# Side-chain recognition between a minibinder and a carboxymuconolactone decarboxylase family protein

The target is a carboxymuconolactone decarboxylase family protein.

Target sequence: MNSETLELVALAASVAGHCQPCFLHHLGKARELGISDEDIRKAVSIANRISGVGDQRMAEFVDQVLGDSTIKVL

Starting binder sequence: ISEEDFRTIMRIARHGAGKSTGDIARRLAARGYDLRDEDVRRTTRQHLAAHLRKIVLTVVEVLEFAGLREDARELARRAL

The predicted pose of the binder on its target:
Amino acid sequence: MNSETLELVALAASVAGHCQPCFLHHLGKARELGISDEDIRKAVSIANRISGVGDQRMAEFVDQVLGDSTIKVL
Amino acid sequence: ISEEDFRTIMRIARHGAGKSTGDIARRLAARGYDLRDEDVRRTTRQHLAAHLRKIVLTVVEVLEFAGLREDARELARRAL
Repeated sequence: MNSETLELVALAASVAGHCQPCFLHHLGKARELGISDEDIRKAVSIANRISGVGDQRMAEFVDQVLGDSTIKVL
Repeated sequence: ISEEDFRTIMRIARHGAGKSTGDIARRLAARGYDLRDEDVRRTTRQHLAAHLRKIVLTVVEVLEFAGLREDARELARRAL
């Protein structure tokens, strides 16, 4: 696996982990490697989307439970 | 996926999960919770596990974006 791919992994992991110092560190390394801002933004968008899927699935579950009187609440 | 690449990816993912879990633990301590209490320790372990899974899923998708579909499949199989 090349260094460019590993820095994109590290950037996305930094976003998913909510570590701003980690992101800044790996951003510096990514720019030294010539990784485009477009690719960096794509890695960031992947991390944000994965976080959002979990939120959306929970929202759908809540709507289902509140909207379906046949589901027992214990 | 090589064993070296797997270890590197998991090191990155565990570091991120550990930083997030450490932040949660610090916030709990600031609110007066005893971090040695078993309920607090269980909650932070559960947070770590859930966050690690989220980070690994993110990495799987970044590998797919990079064109490394077989590496992504192997990571998902081993880590999820």

All structures and changes in binding described here are computed predictions, unconfirmed by measurement.

(1) If T58I is introduced into the starting binder, the predicted verdict for binding is a large improvement. In helix 2, threonine lies against target A12, I46 and A47, whereas isoleucine meets A47 and I50. This nonpolar patch probably favors a larger hydrocarbon side chain over a hydroxyl group. Binder S20 also gains contact with target G17, while binder F65 leaves target I46. T58I becomes the running best.

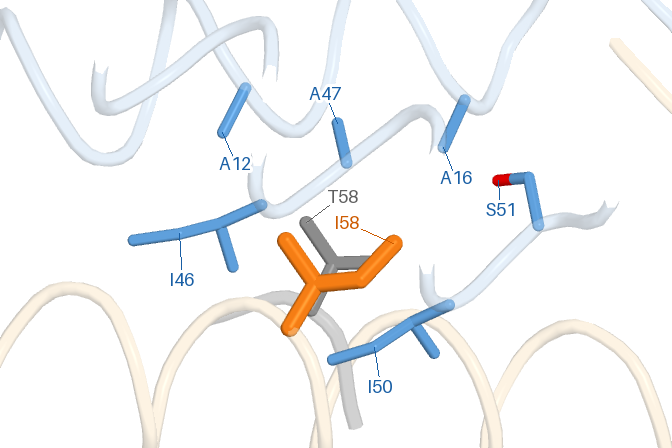
T58I near target A12, I46, A47 and I50, with the old side chain gray, the new one orange and target residues blue. Only one of the repeated predictions is pictured each time, with dashes for its possible hydrogen bonds; the text follows the consensus of the predictions, so the two can differ.

(2) The D5L/A66L variant looks, in the model, like a far worse binder than the running best. In helix 1, L5 reaches target M1, L6 and V9 but gives up the aspartate's hydrogen bond to the M1 backbone. Position 66 in helix 2 remains marginal, and the binder shifts on the target. The lost bond or the added bulk could be responsible.

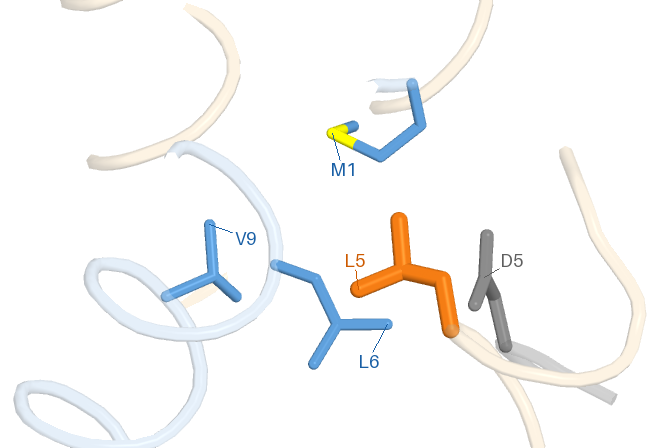
D5L beside target M1, L6 and V9, with the old binder laid onto the new pose.

(3) K19H has essentially no predicted consequence for complex formation. The helix 1 lysine rests against target G17 and C19; histidine keeps the C19 contact and forms a hydrogen bond to the G17 backbone. The exchange appears to be an even one, and the running best stands.

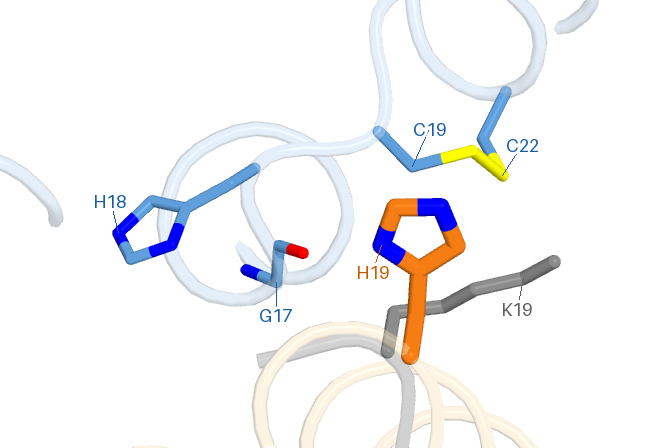
K19H beside target G17, H18, C19 and C22.

(4) If G16Q/K19H is introduced, binding is predicted to improve. In helix 1, glycine only grazes target A13 and G17, whereas glutamine lies across A13, S14 and G17. Binder H19 again forms its hydrogen bond, and I58 adds contact with target A12. Since K19H alone is neutral, the gain probably comes from glutamine filling vacant space, perhaps helped by histidine. Both substitutions join T58I in the running best.

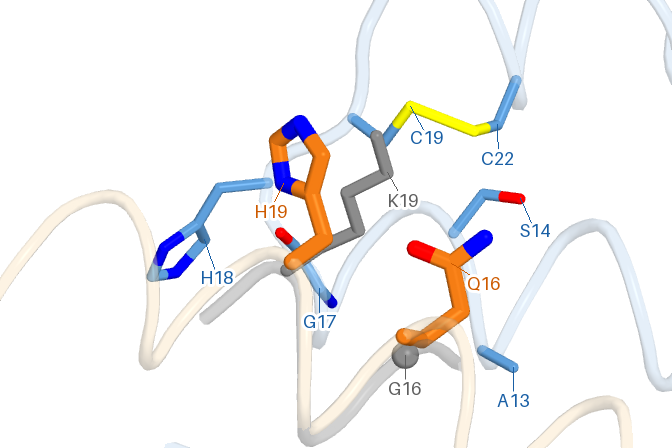
G16Q/K19H beside target A13, S14, G17 and C19.

(5) The I58T variant is modelled as a worse binder than the running best. Restoring threonine preserves contact with target A12 and A47 but trades I50 for I46. This supports the inference that the patch prefers a larger, wholly nonpolar side chain, and isoleucine stays.

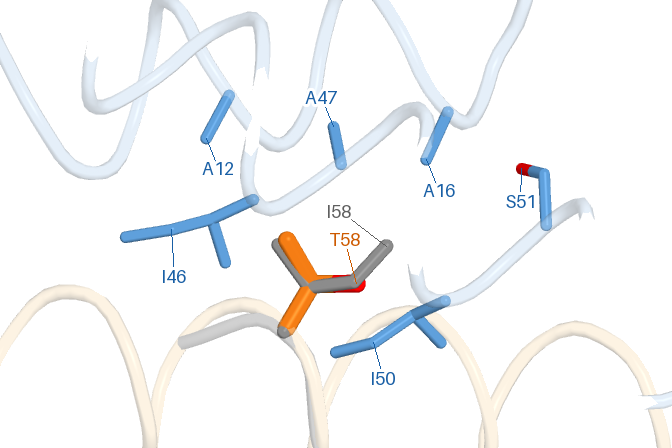
I58T among target A12, I46, A47 and I50.

(6) For I9K/E61D, the computed consequence for complex formation is a large loss. In the running best, I9 in helix 1 touches target M1, while E61 in helix 2 lies along target I46 and I50 and forms a salt bridge with R49. The variant cannot be placed reliably on the target, so its contacts are unknown. A charge at a nonpolar contact and a shortened acidic side chain are both plausible causes.

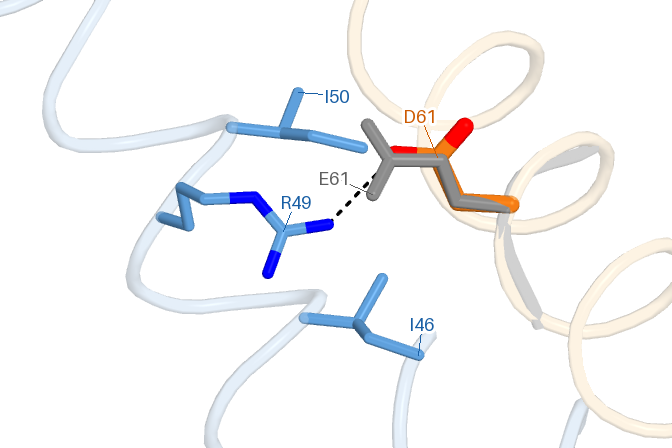
E61D with target I46, R49 and I50.

(7) If D71S is introduced, binding is expected to stay about the same. The helix 3 aspartate only brushes target M1, and serine makes no lasting contact, so there seems little to lose. The substitution is not kept.

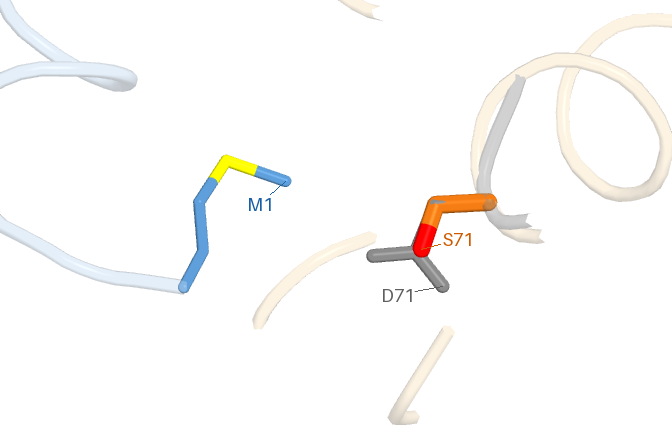
D71S with target M1.

(8) The A66V/D71P variant looks, by prediction, like neither a better nor a worse binder than the running best. Valine skims target L8 as well as the T5 that alanine approaches, while proline has no stable target contact. Binder L68 loses target M1 and T5, and binder K54 gains target I50. These changes may offset each other, and the pair is set aside.

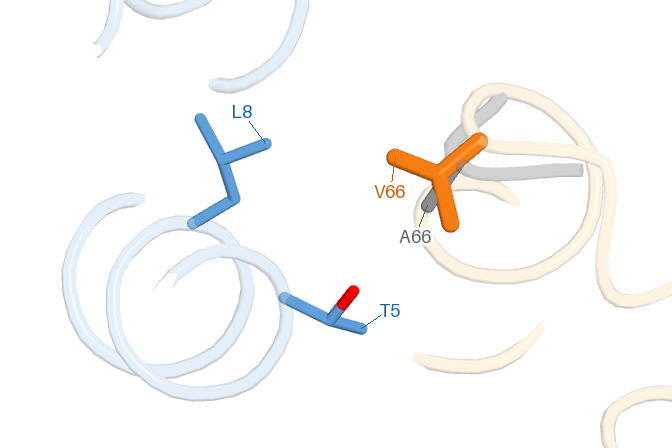
A66V near target T5 and L8, with the old binder superposed on the new pose.

(9) D23Q makes no appreciable difference to predicted complex formation. The helix 1 aspartate has no regular partner on the target, whereas glutamine forms a hydrogen bond to the backbone of target H18. Such a bond may do little more than replace one to water. D23 is retained.

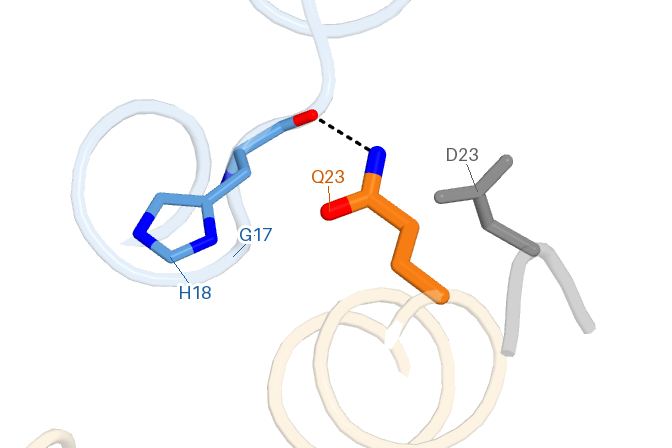
D23Q beside target G17 and H18.

(10) If R36N/D39R is introduced, the computed verdict for binding is no real change. Loop position 36 makes no sustained target contact with either side chain. At position 39 in helix 2, aspartate is likewise unengaged, and arginine only just reaches target D68. Both positions appear peripheral, and neither substitution is kept.

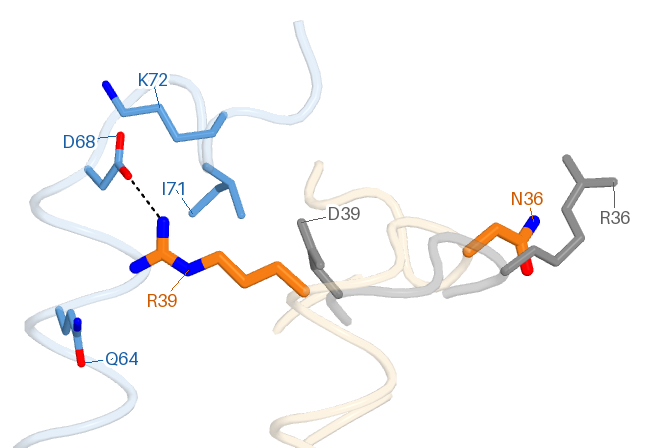
R36N/D39R with target Q64, D68, I71 and K72, the old binder overlaid on the new pose.

(11) The Q46D/F65S variant is predicted to be a worse binder than the running best and is dropped. Both sites are in helix 2, but position 46 has no persistent target contact before or after. F65 rests against target D39 and K42, whereas serine merely grazes I46. Loss of the ring is the likelier cause, although the added charge may contribute.

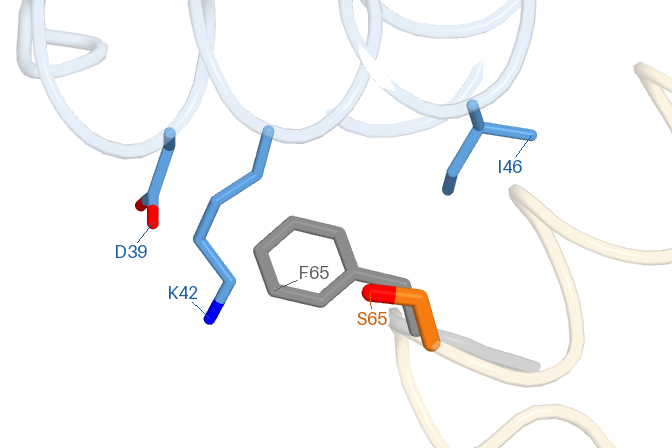
F65S near target D39, K42 and I46.

(12) For T8W/Q16W, the predicted consequence for complex formation is a large loss. In helix 1, W8 replaces a faint contact with target L6 by covering M1, L6 and V9. W16 keeps target A13 and G17, loses S14 and reaches C19 and C22. However, binder H19 loses its hydrogen bond, and I55 and L63 part from target A13 and M1, respectively. One or both rings probably disturb the surrounding fit, and neither is kept.

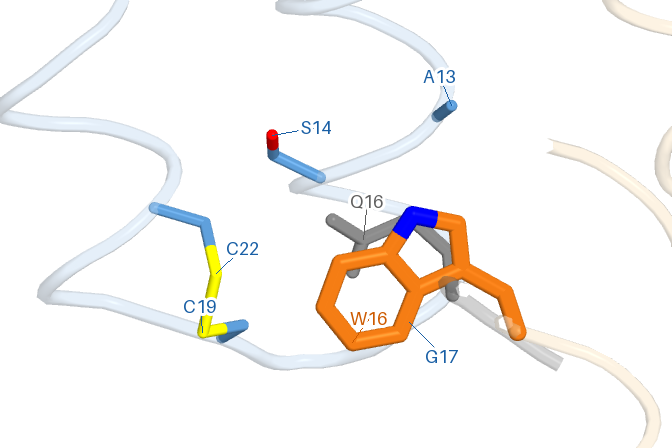
Q16W beside target A13, S14, G17, C19 and C22.

(13) If D39R is introduced alone, predicted binding is essentially unchanged. Arginine brushes target L66 where aspartate has no lasting contact, and binder K54 gains target I50. The arginine's partner differs from that in variant 10, suggesting that it has no defined site. The running best stands.

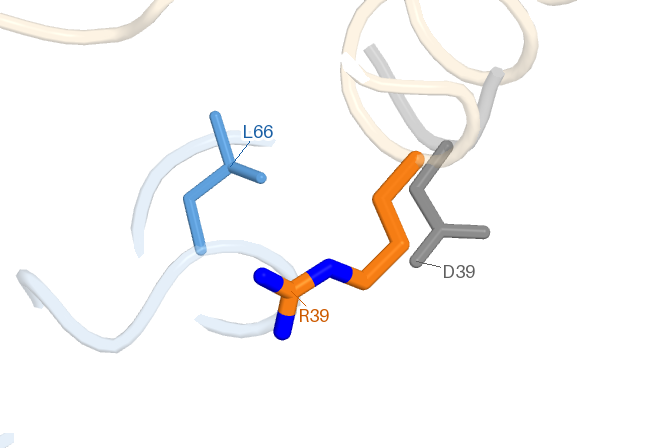
D39R near target L66, with the old binder laid onto the new pose.

(14) The V59I variant is modelled as neither a better nor a worse binder than the running best. Either helix 2 side chain sits against target V9, so the extra carbon seems to be tolerated without finding a new partner. Valine stays.

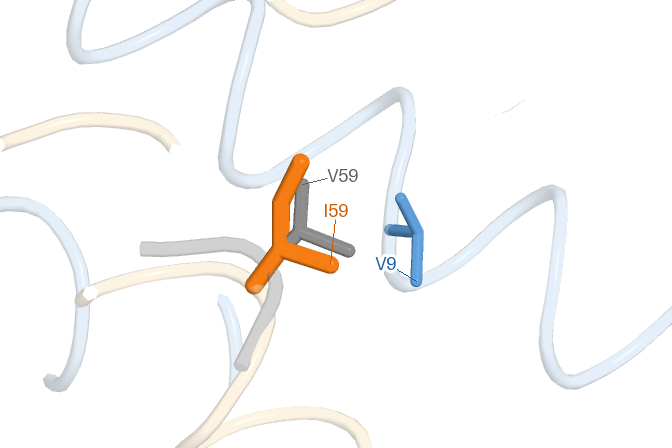
V59I beside target V9.

(15) For F65A/L68D, the expected consequence for complex formation is a loss. Alanine gives up the ring's contacts with target D39 and K42 and scarcely reaches I46. In the loop after helix 2, leucine covers target M1 and T5, whereas aspartate only skims T5. Binder T8 gains target L6, apparently too little to replace the lost nonpolar surface. Either substitution could contribute, and both are dropped.

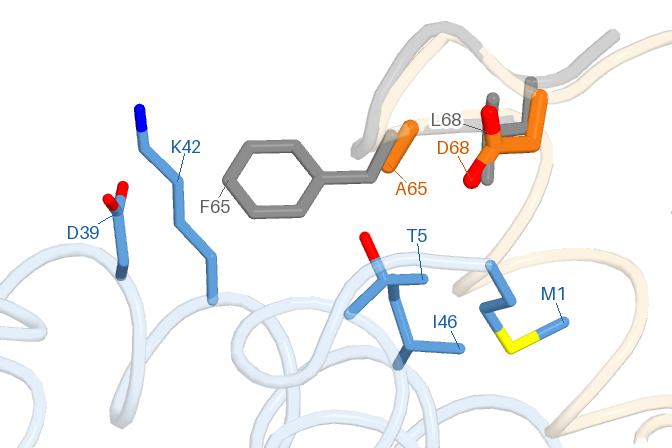
F65A/L68D with target M1, T5, D39, K42 and I46.

(16) If I58A is introduced, the predicted verdict for binding is severe impairment. Alanine keeps target I50 but loses A12 and A47, and the binder shifts, bringing its Y33 against target L66 and its K54 against target I50 and G54. Touching I50 is evidently not enough. Taken with threonine, alanine suggests that the site needs filling with nonpolar bulk, and I58 remains.

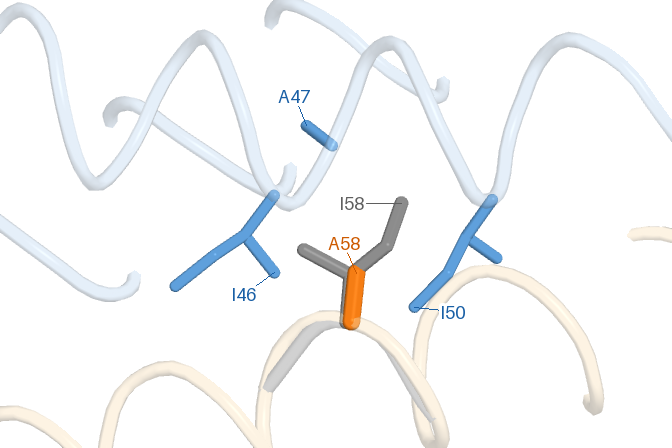
I58A near target I46, A47 and I50, with the old binder superposed on the new pose.

(17) The V62D/F65Y variant looks, in the model, like a far worse binder than the running best and is dropped. V62 in helix 2 nestles among target L8, V9 and I46, which aspartate touches only loosely. Tyrosine keeps target K42 and exchanges D39 for I46. Binder I58 loses target A12, although binder Y33 and D39 gain contacts near the target's C terminus. A carboxylate in a hydrophobic site is the likeliest cause, but neither substitution is tested alone.

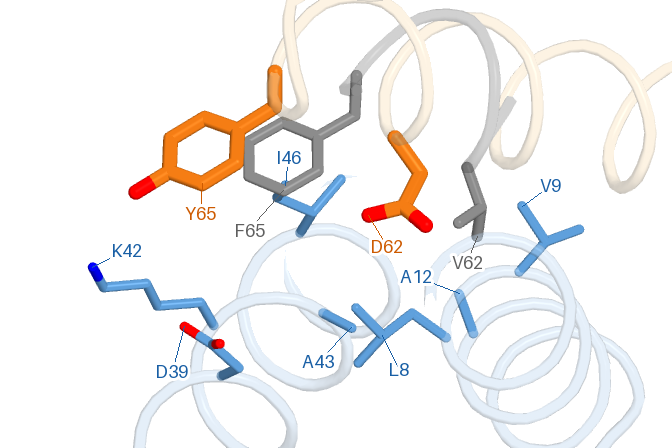
V62D/F65Y among target L8, V9, D39, K42 and I46.

(18) S20L has no clear consequence for computed complex formation. The helix 1 serine touches target G17, and leucine extends to H18 as well, but binder H51 loses its hydrogen bond to the target A16 backbone. Gain and loss may cancel, and serine stays.

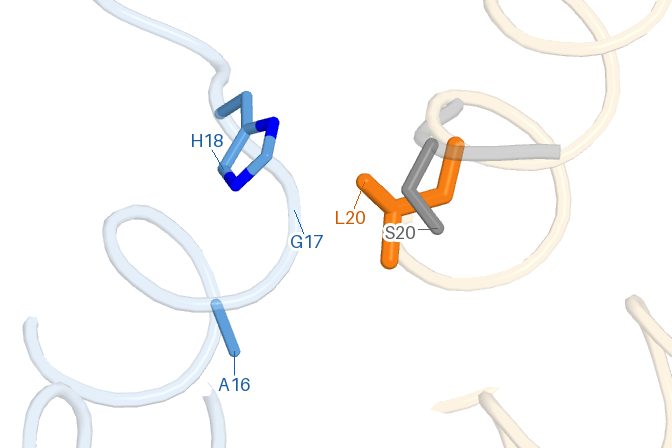
S20L beside target A16, G17 and H18, with the old binder overlaid on the new pose.

The best design overall is variant 4, which carries G16Q/K19H/T58I. It has a confidently modelled interface and is predicted to bind far better than the starting design.

Final binder sequence: ISEEDFRTIMRIARHQAGHSTGDIARRLAARGYDLRDEDVRRTTRQHLAAHLRKIVLIVVEVLEFAGLREDARELARRAL

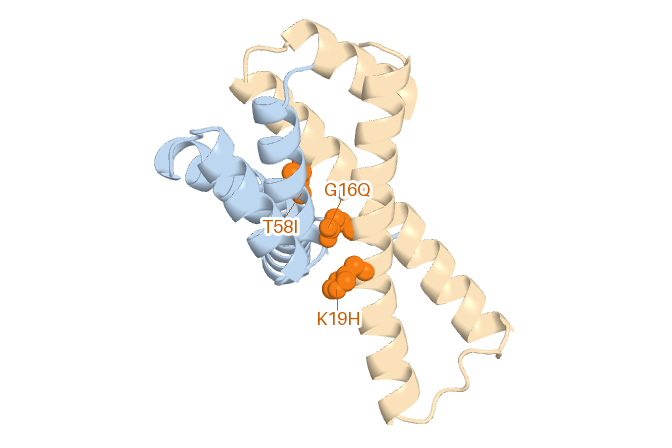
The final complex, with the target pale blue, the binder pale orange and the G16Q/K19H/T58I side chains as orange spheres.

The predictions favor a nonpolar face on binder helix 2. The clearest preference is for isoleucine over threonine or alanine at position 58, against target A12, A47 and I50. Binder I55, V59 and V62 continue this face, with isoleucine also tolerated at 59. Nearby, the favored design has E61 paired with target R49, an aromatic ring at 65 against target D39 and K42, and nonpolar I9, L63 and L68 around target M1. Support for these flanking residues and V62 comes only from contacts or paired substitutions.

On helix 1, the predictions favor glutamine at 16, across target A13, S14 and G17, in combination with H19. Binder D5, H19 and H51 supply hydrogen bonds to the target backbone, although an extra bond from position 23 brings no predicted gain.

The models argue against shrinking position 58 and, less certainly, against charge at 9, 62 or 68, shorter side chains at 61 or 65, leucines at 5 and 66 together, and tryptophans at 8 and 16 together. The substitutions tried at peripheral positions 36, 39 and 71 make little predicted difference.